Q: The target is a glycoside hydrolase family protein from an unclassified Methylobacterium.

Target sequence: MLVKALGEFAGASVEKCITREILDPTYVAFLDLAYNIGSGAFCRSTVVRKFNAGDRRGACDALLLFNKAGGKVIPGLTARRERERALCLKGI

Starting minibinder sequence: SKSPTERLIDILVAMIAKARRKAKSHAEFVENSLKAINIVTEGADHNPEIEREAAAKGKPGSAEAKRKMEKTVKKAEKEMKEVVQ

Co-folded model of the target and the binder:
């Protein structure tokens, strides 16, 4: 069920708001963020704005902004965003 | 030569490339790619910045953190062979 739910997510909303060519490492990093924060929040994010403006490295760096829950920085979220950034940088 | 963190990311890139080659649909590629990042994340509970700081101070937690990272790398290498069957 979890595997099917992830597949049904499919990333269609990520593709709808991304307007430039994207390589798989960056794409999967963005998928992971969108799955965690919701596709609506992802598409309105600084990550998408910077990526669509051509600032690919700035988009990868902006992943680090999503490290809070309930208004508090959560170390586990920080660690996940850092891995997403490292993966993102492999696709730029 | 590469740090454990760098090796984990290289493994993840390789797992994603394999998932792309093996996927029969876009949905399957997404499933396997998110599964791959979860495997790497689940086994790695260290912030690279915190790891570097602890190592510079020579604290016991730094040594344990390095051992846990190496176990995660080995687990990820094993899972890479299994994820895309």

A: Every structure and effect on binding described here is computed rather than measured.

Q: Should H46M, in the binder's helix 2, go into the affinity-maturation round?

A: It is optional; predicted binding seems unaffected. Neither histidine nor methionine keeps a contact with the target here, although binder I9 loses its packing against target R83. The starting design remains the baseline.

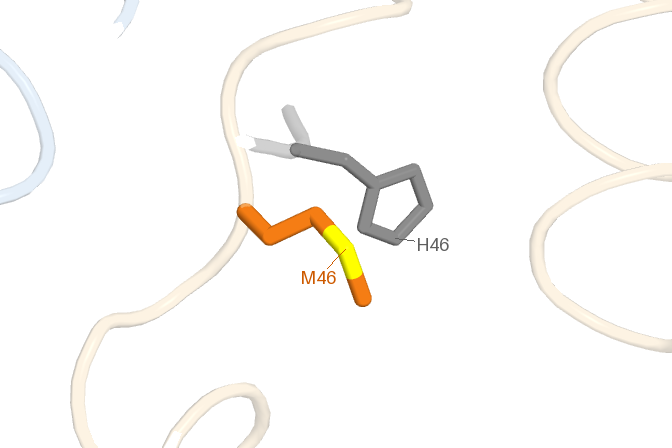
H46M, with the old side chain gray and the new one orange; target residues, blue in these close-ups, are too distant to appear. Dashes in these pictures mark polar contacts in a single prediction; the text follows the consensus of the predictions, so the two can differ.

Q: How would F29T, in helix 2, change the interaction with the target?

A: It is predicted to weaken it greatly. Binder F29 rests against target D24, Y27 and V28, and the threonine variant cannot be placed reliably on the target. A small polar side chain probably cannot cover the surface that the aromatic ring does.

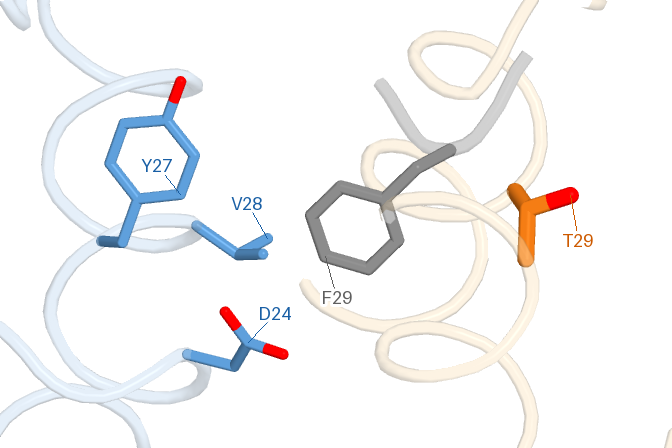
F29T overlaid on the baseline pose, beside target D24, Y27 and V28.

Q: What happens to affinity when D45K is introduced into helix 2?

A: Predicted affinity falls sharply, and no convincing bound arrangement emerges. Binder D45 has no consistent target contact to lose, but target R83 is nearby, so a positive charge here may be repelled.

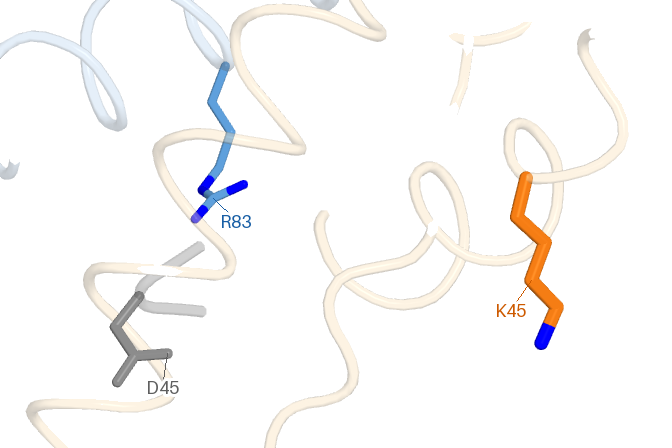
D45K overlaid on the baseline pose, near target R83.

Q: Should S33H+A44Y, both in helix 2, go into the maturation round?

A: No; the pair seems to undermine predicted binding severely. Binder S33 sits against target V28 and binder A44 grazes target R83, whereas the variant finds no dependable binding position. The larger side chains may crowd the interface, but neither can be blamed individually.

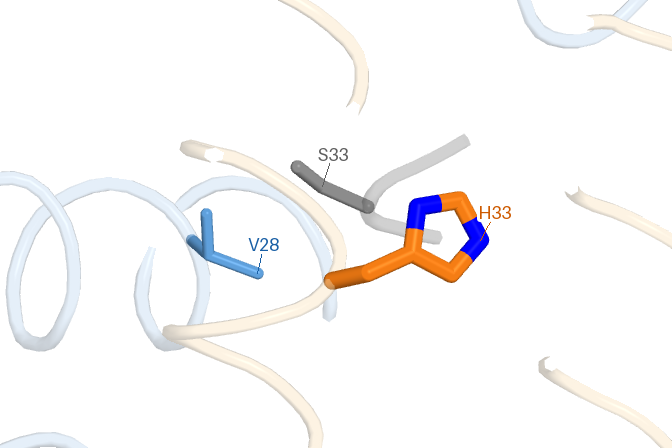
S33H overlaid on the baseline pose, next to target V28.

Q: How would E31V+V40W, also in helix 2, change the interaction?

A: It would be expected to weaken it considerably. Binder V31 keeps the glutamate's contacts with target V3 and L6, and binder W40 leans on target R83, which valine only brushed. Binder I16 also reaches target D24, and binder D45 forms a salt bridge with target R83. These apparent gains do not explain the decline, and the baseline is unchanged.

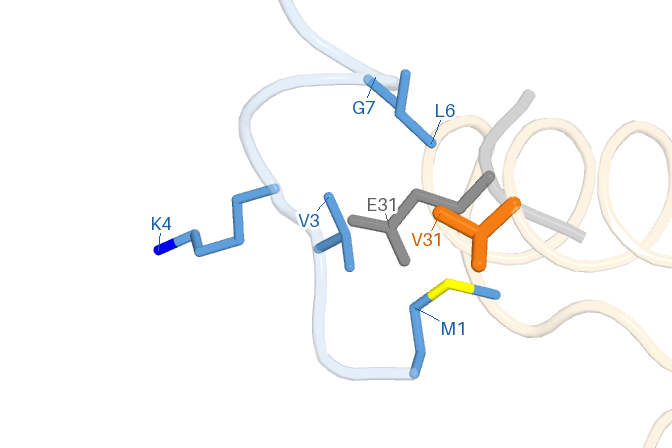
E31V with target M1, V3, K4, L6 and G7.

Q: What happens to affinity with T41H, in helix 2?

A: Predicted affinity rises substantially. The threonine simply lay against target R80. Histidine packs against target R80 and R83 and hydrogen-bonds to target D32 and R83. Its ring can both donate and accept hydrogen bonds, which probably suits a site flanked by opposite charges.

Elsewhere, binder D45 gains a salt bridge to target R83 and binder I16 meets target D24, while binder N38 loses its hydrogen bond to target R80. This variant becomes the baseline.

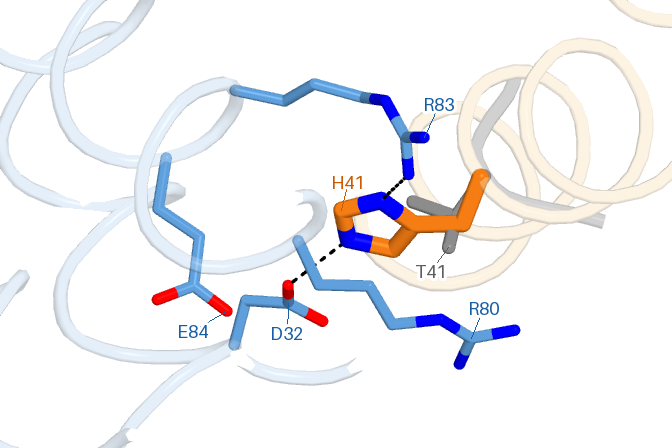
T41H among target D32, R80, R83 and E84.

Q: Should A36L+K66N, in helices 2 and 3 respectively, go into the maturation round?

A: Yes; the pair seems to boost predicted binding. Neither position holds a target contact before or after, though binder L34 picks up target L6 and binder I16 lets go of target D24. The effect may be indirect, perhaps through how the helices settle, and cannot be assigned to either substitution. Both join T41H in the baseline.

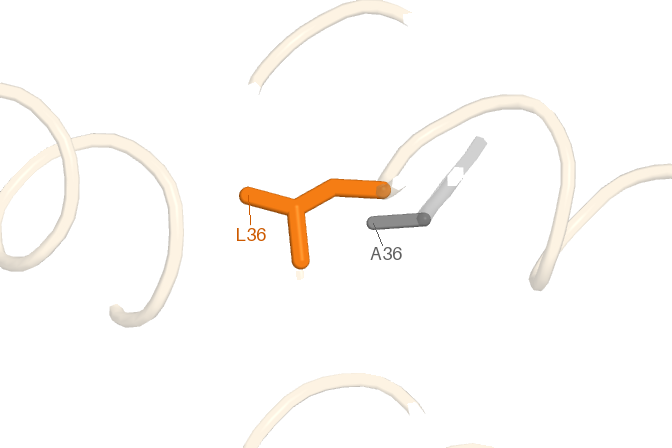
A36L, with no target residue near enough to be shown.

Q: How would A27K, in helix 2, change the interaction?

A: It likely wouldn't change it, according to the prediction. Neither alanine nor lysine engages the target consistently, and the loss of binder V30's contact with target A10 has no evident cost. The baseline keeps alanine.

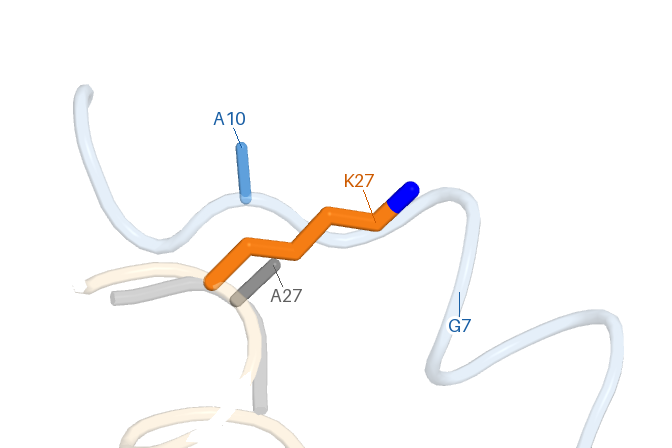
A27K near target G7 and A10.

Q: What happens to affinity when H41S is introduced?

A: Computed affinity falls. Serine only skims target R80 and R83, and the histidine's hydrogen bonds to target D32 and R83 disappear. Serine is presumably too short to span them. Among other shifts, binder N38 regains its hydrogen bond to target R80, but that does not compensate, so histidine stays.

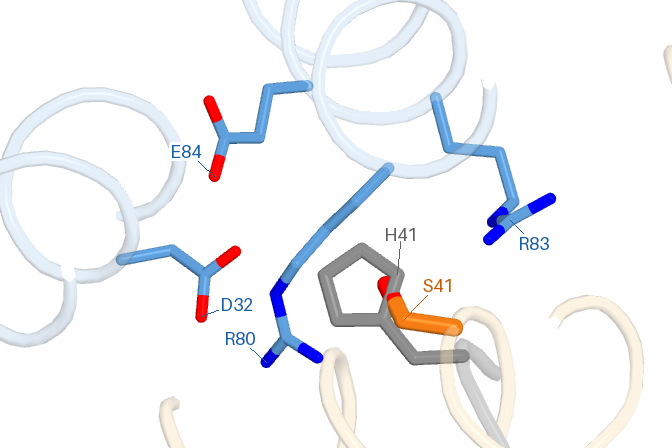
H41S with target D32, R80, R83 and E84.

Q: Should I9W, in helix 1, go into the maturation round?

A: No; it seems to undermine modelled binding. Binder I9 fits against target R83, A86 and K90. Tryptophan keeps the first two but trades K90 for target L87. The salt bridge from binder D10 to target K90 also goes, as does binder F29's contact with target V28, suggesting that the bulky ring disturbs how the binder sits.

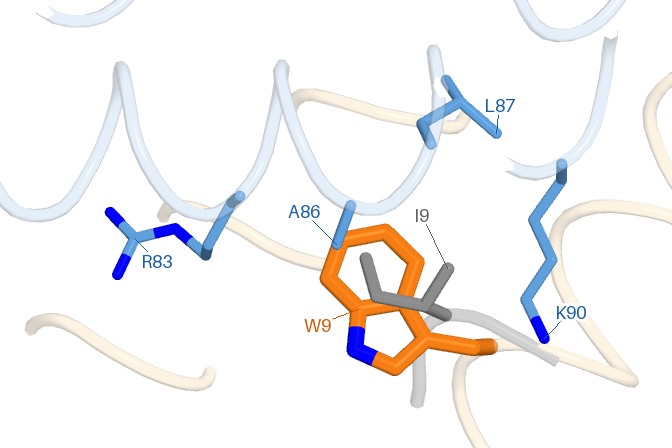
I9W beside target R83, A86, L87 and K90.

Q: How would S33A+H41D change the interaction?

A: It is predicted to weaken it. Binder A33 touches target V28 just as serine did. Binder D41 forms salt bridges with target R80 and R83, but gives up the histidine's hydrogen bond to target D32 and puts a negative charge beside that acid. Repulsion is a plausible cause, although the two substitutions are not separated here. Neither is kept.

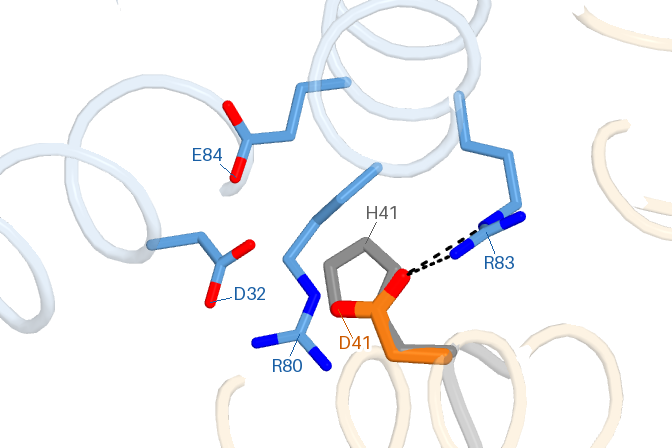
H41D among target D32, R80, R83 and E84.

Q: What happens to affinity with H41W?

A: Modelled affinity falls. Tryptophan still hydrogen-bonds to target D32 and lies against target D32, R83 and E84, but the hydrogen bond to R83 and the contact with target R80 are gone. Its ring nitrogen can only donate, which supports the idea that histidine suits this site by bonding to both sides.

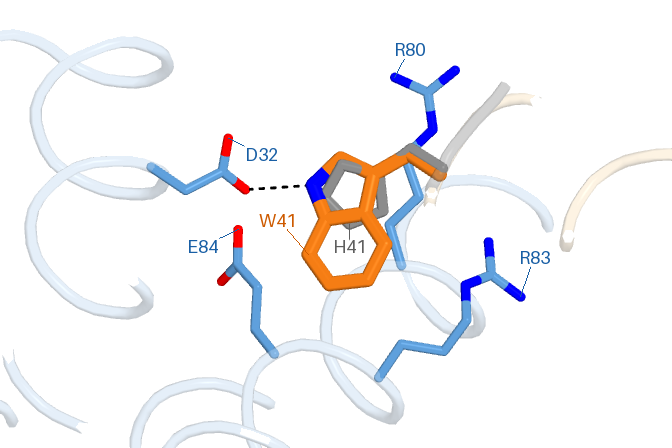
H41W with target D32, R80, R83 and E84.

Q: Should I9D+I37L, in helices 1 and 2, go into the maturation round?

A: No; together they seem to reduce predicted binding. Binder D9 hardly reaches target A86 and K90, where isoleucine packed against both and against target R83. Binder L37 retains its predecessor's contact with target D32 and adds target L87. Lost nonpolar packing at position 9 may be responsible, but the pairing leaves that uncertain.

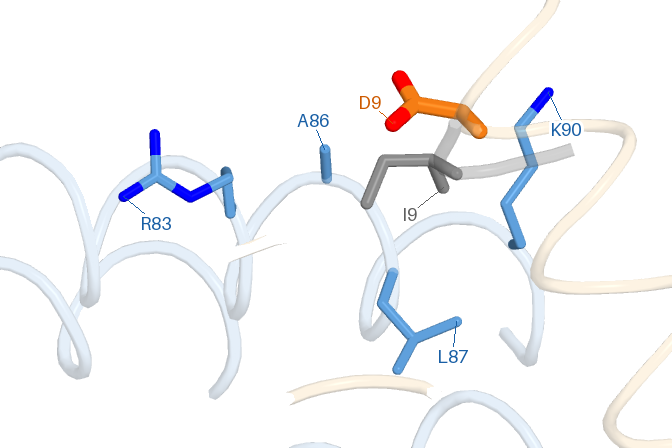
I9D near target R83, A86, L87 and K90.

Q: How would P48M, in helix 2, change the interaction?

A: It would be expected to strengthen it. Proline makes no lasting target contact, while methionine reaches target A79. Its long, flexible, nonpolar side chain probably extends the interface over that small hydrophobic spot, though removing proline might also alter the helix. Binder V30 shifts from target A10 to G7 and G11, and binder E31 and L34 leave target L6. P48M is carried into the baseline.

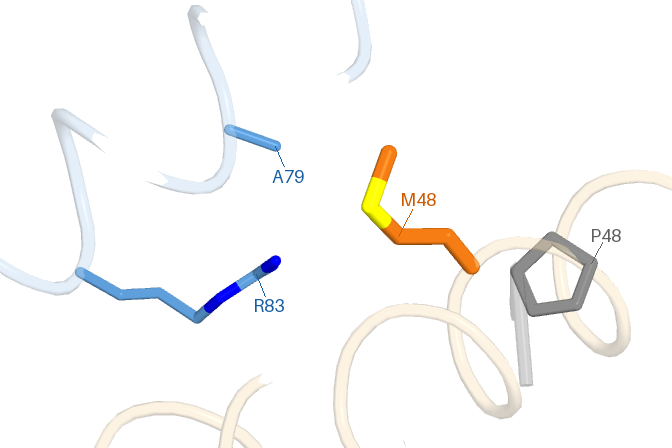
P48M with target A79 and R83.

Q: What happens to affinity when E31Q+I37T is introduced into helix 2?

A: Predicted affinity holds steady. Binder E31 has only glancing contact with target V3, K4 and G7, whereas glutamine settles against target V3 and L6. Binder T37 keeps the isoleucine's packing against target D32 and adds a hydrogen bond to it. Lost packing between binder H26 and target E15, and between binder V30 and target G11, may offset these gains. The baseline stands.

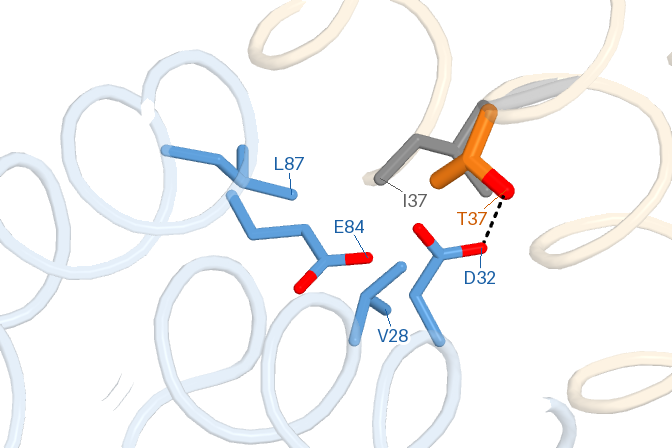
I37T beside target V28, D32, E84 and L87.

Q: Should F29W go into the maturation round?

A: It is optional; computed binding seems unaffected. Tryptophan covers target D24, Y27 and V28 as phenylalanine does. Given the threonine result, this position appears to need a large ring or similar bulk, with no reward for extra size. Phenylalanine stays.

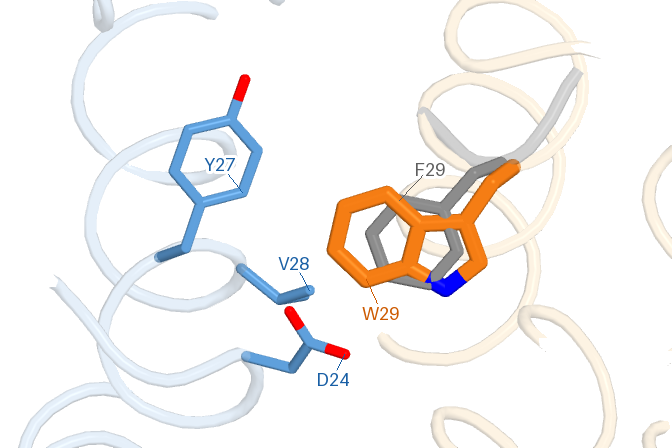
F29W against target D24, Y27 and V28.

Q: How would T5D, in helix 1, change the interaction?

A: The prediction suggests it wouldn't change it. Aspartate loses the threonine's contact with target R83, while binder H41 gains a backbone hydrogen bond with that arginine and binder V30 slips off target G11. The threonine's contact seems dispensable, but the substitution is not adopted.

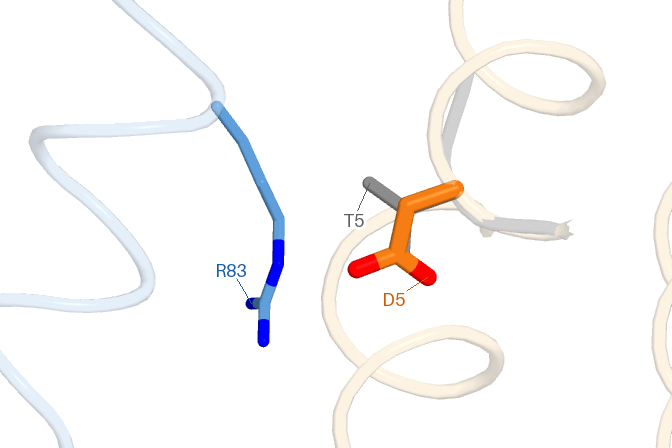
T5D near target R83.

Q: Which design comes out best overall?

A: The one carrying A36L+T41H+P48M+K66N, which is predicted to bind far better than the starting design.

Its sequence: SKSPTERLIDILVAMIAKARRKAKSHAEFVENSLKLINIVHEGADHNMEIEREAAAKGKPGSAEANRKMEKTVKKAEKEMKEVVQ

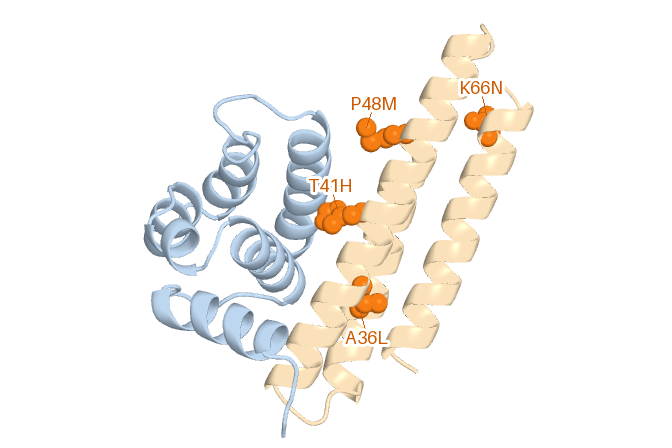
The final complex, with the target pale blue, the binder pale orange and the side chains of A36L, T41H, P48M and K66N as orange spheres.

Q: What does this target want from a binder?

A: The predictions favor nonpolar packing from helices 1 and 2, supported by well-placed polar contacts. The clearest preference is histidine at binder position 41, linking target D32 and R83. Threonine, serine and tryptophan all fare worse there, as does a paired variant with aspartate. Binder position 29 favors an aromatic ring over target D24, Y27 and V28, position 9 a moderately sized hydrophobic residue such as isoleucine, and position 48 a methionine reaching target A79. A36L+K66N helps as a pair, without direct contact.

The modelled interface also includes salt bridges from binder D10, R20 and D45 to target K90, D24 and R83 respectively, and hydrogen bonds from binder H26 to target E15 and Y27. Binder L12, V13, I16, V30 and L34 add packing, though no variant tests them directly.

The predictions argue against a small polar residue at binder position 29, lysine at 45 and tryptophan at 9, and against the pairs S33H+A44Y, E31V+V40W and I9D+I37L. Extra contacts alone do not ensure stronger predicted binding; a side chain's size, charge and hydrogen bonding apparently have to match its site.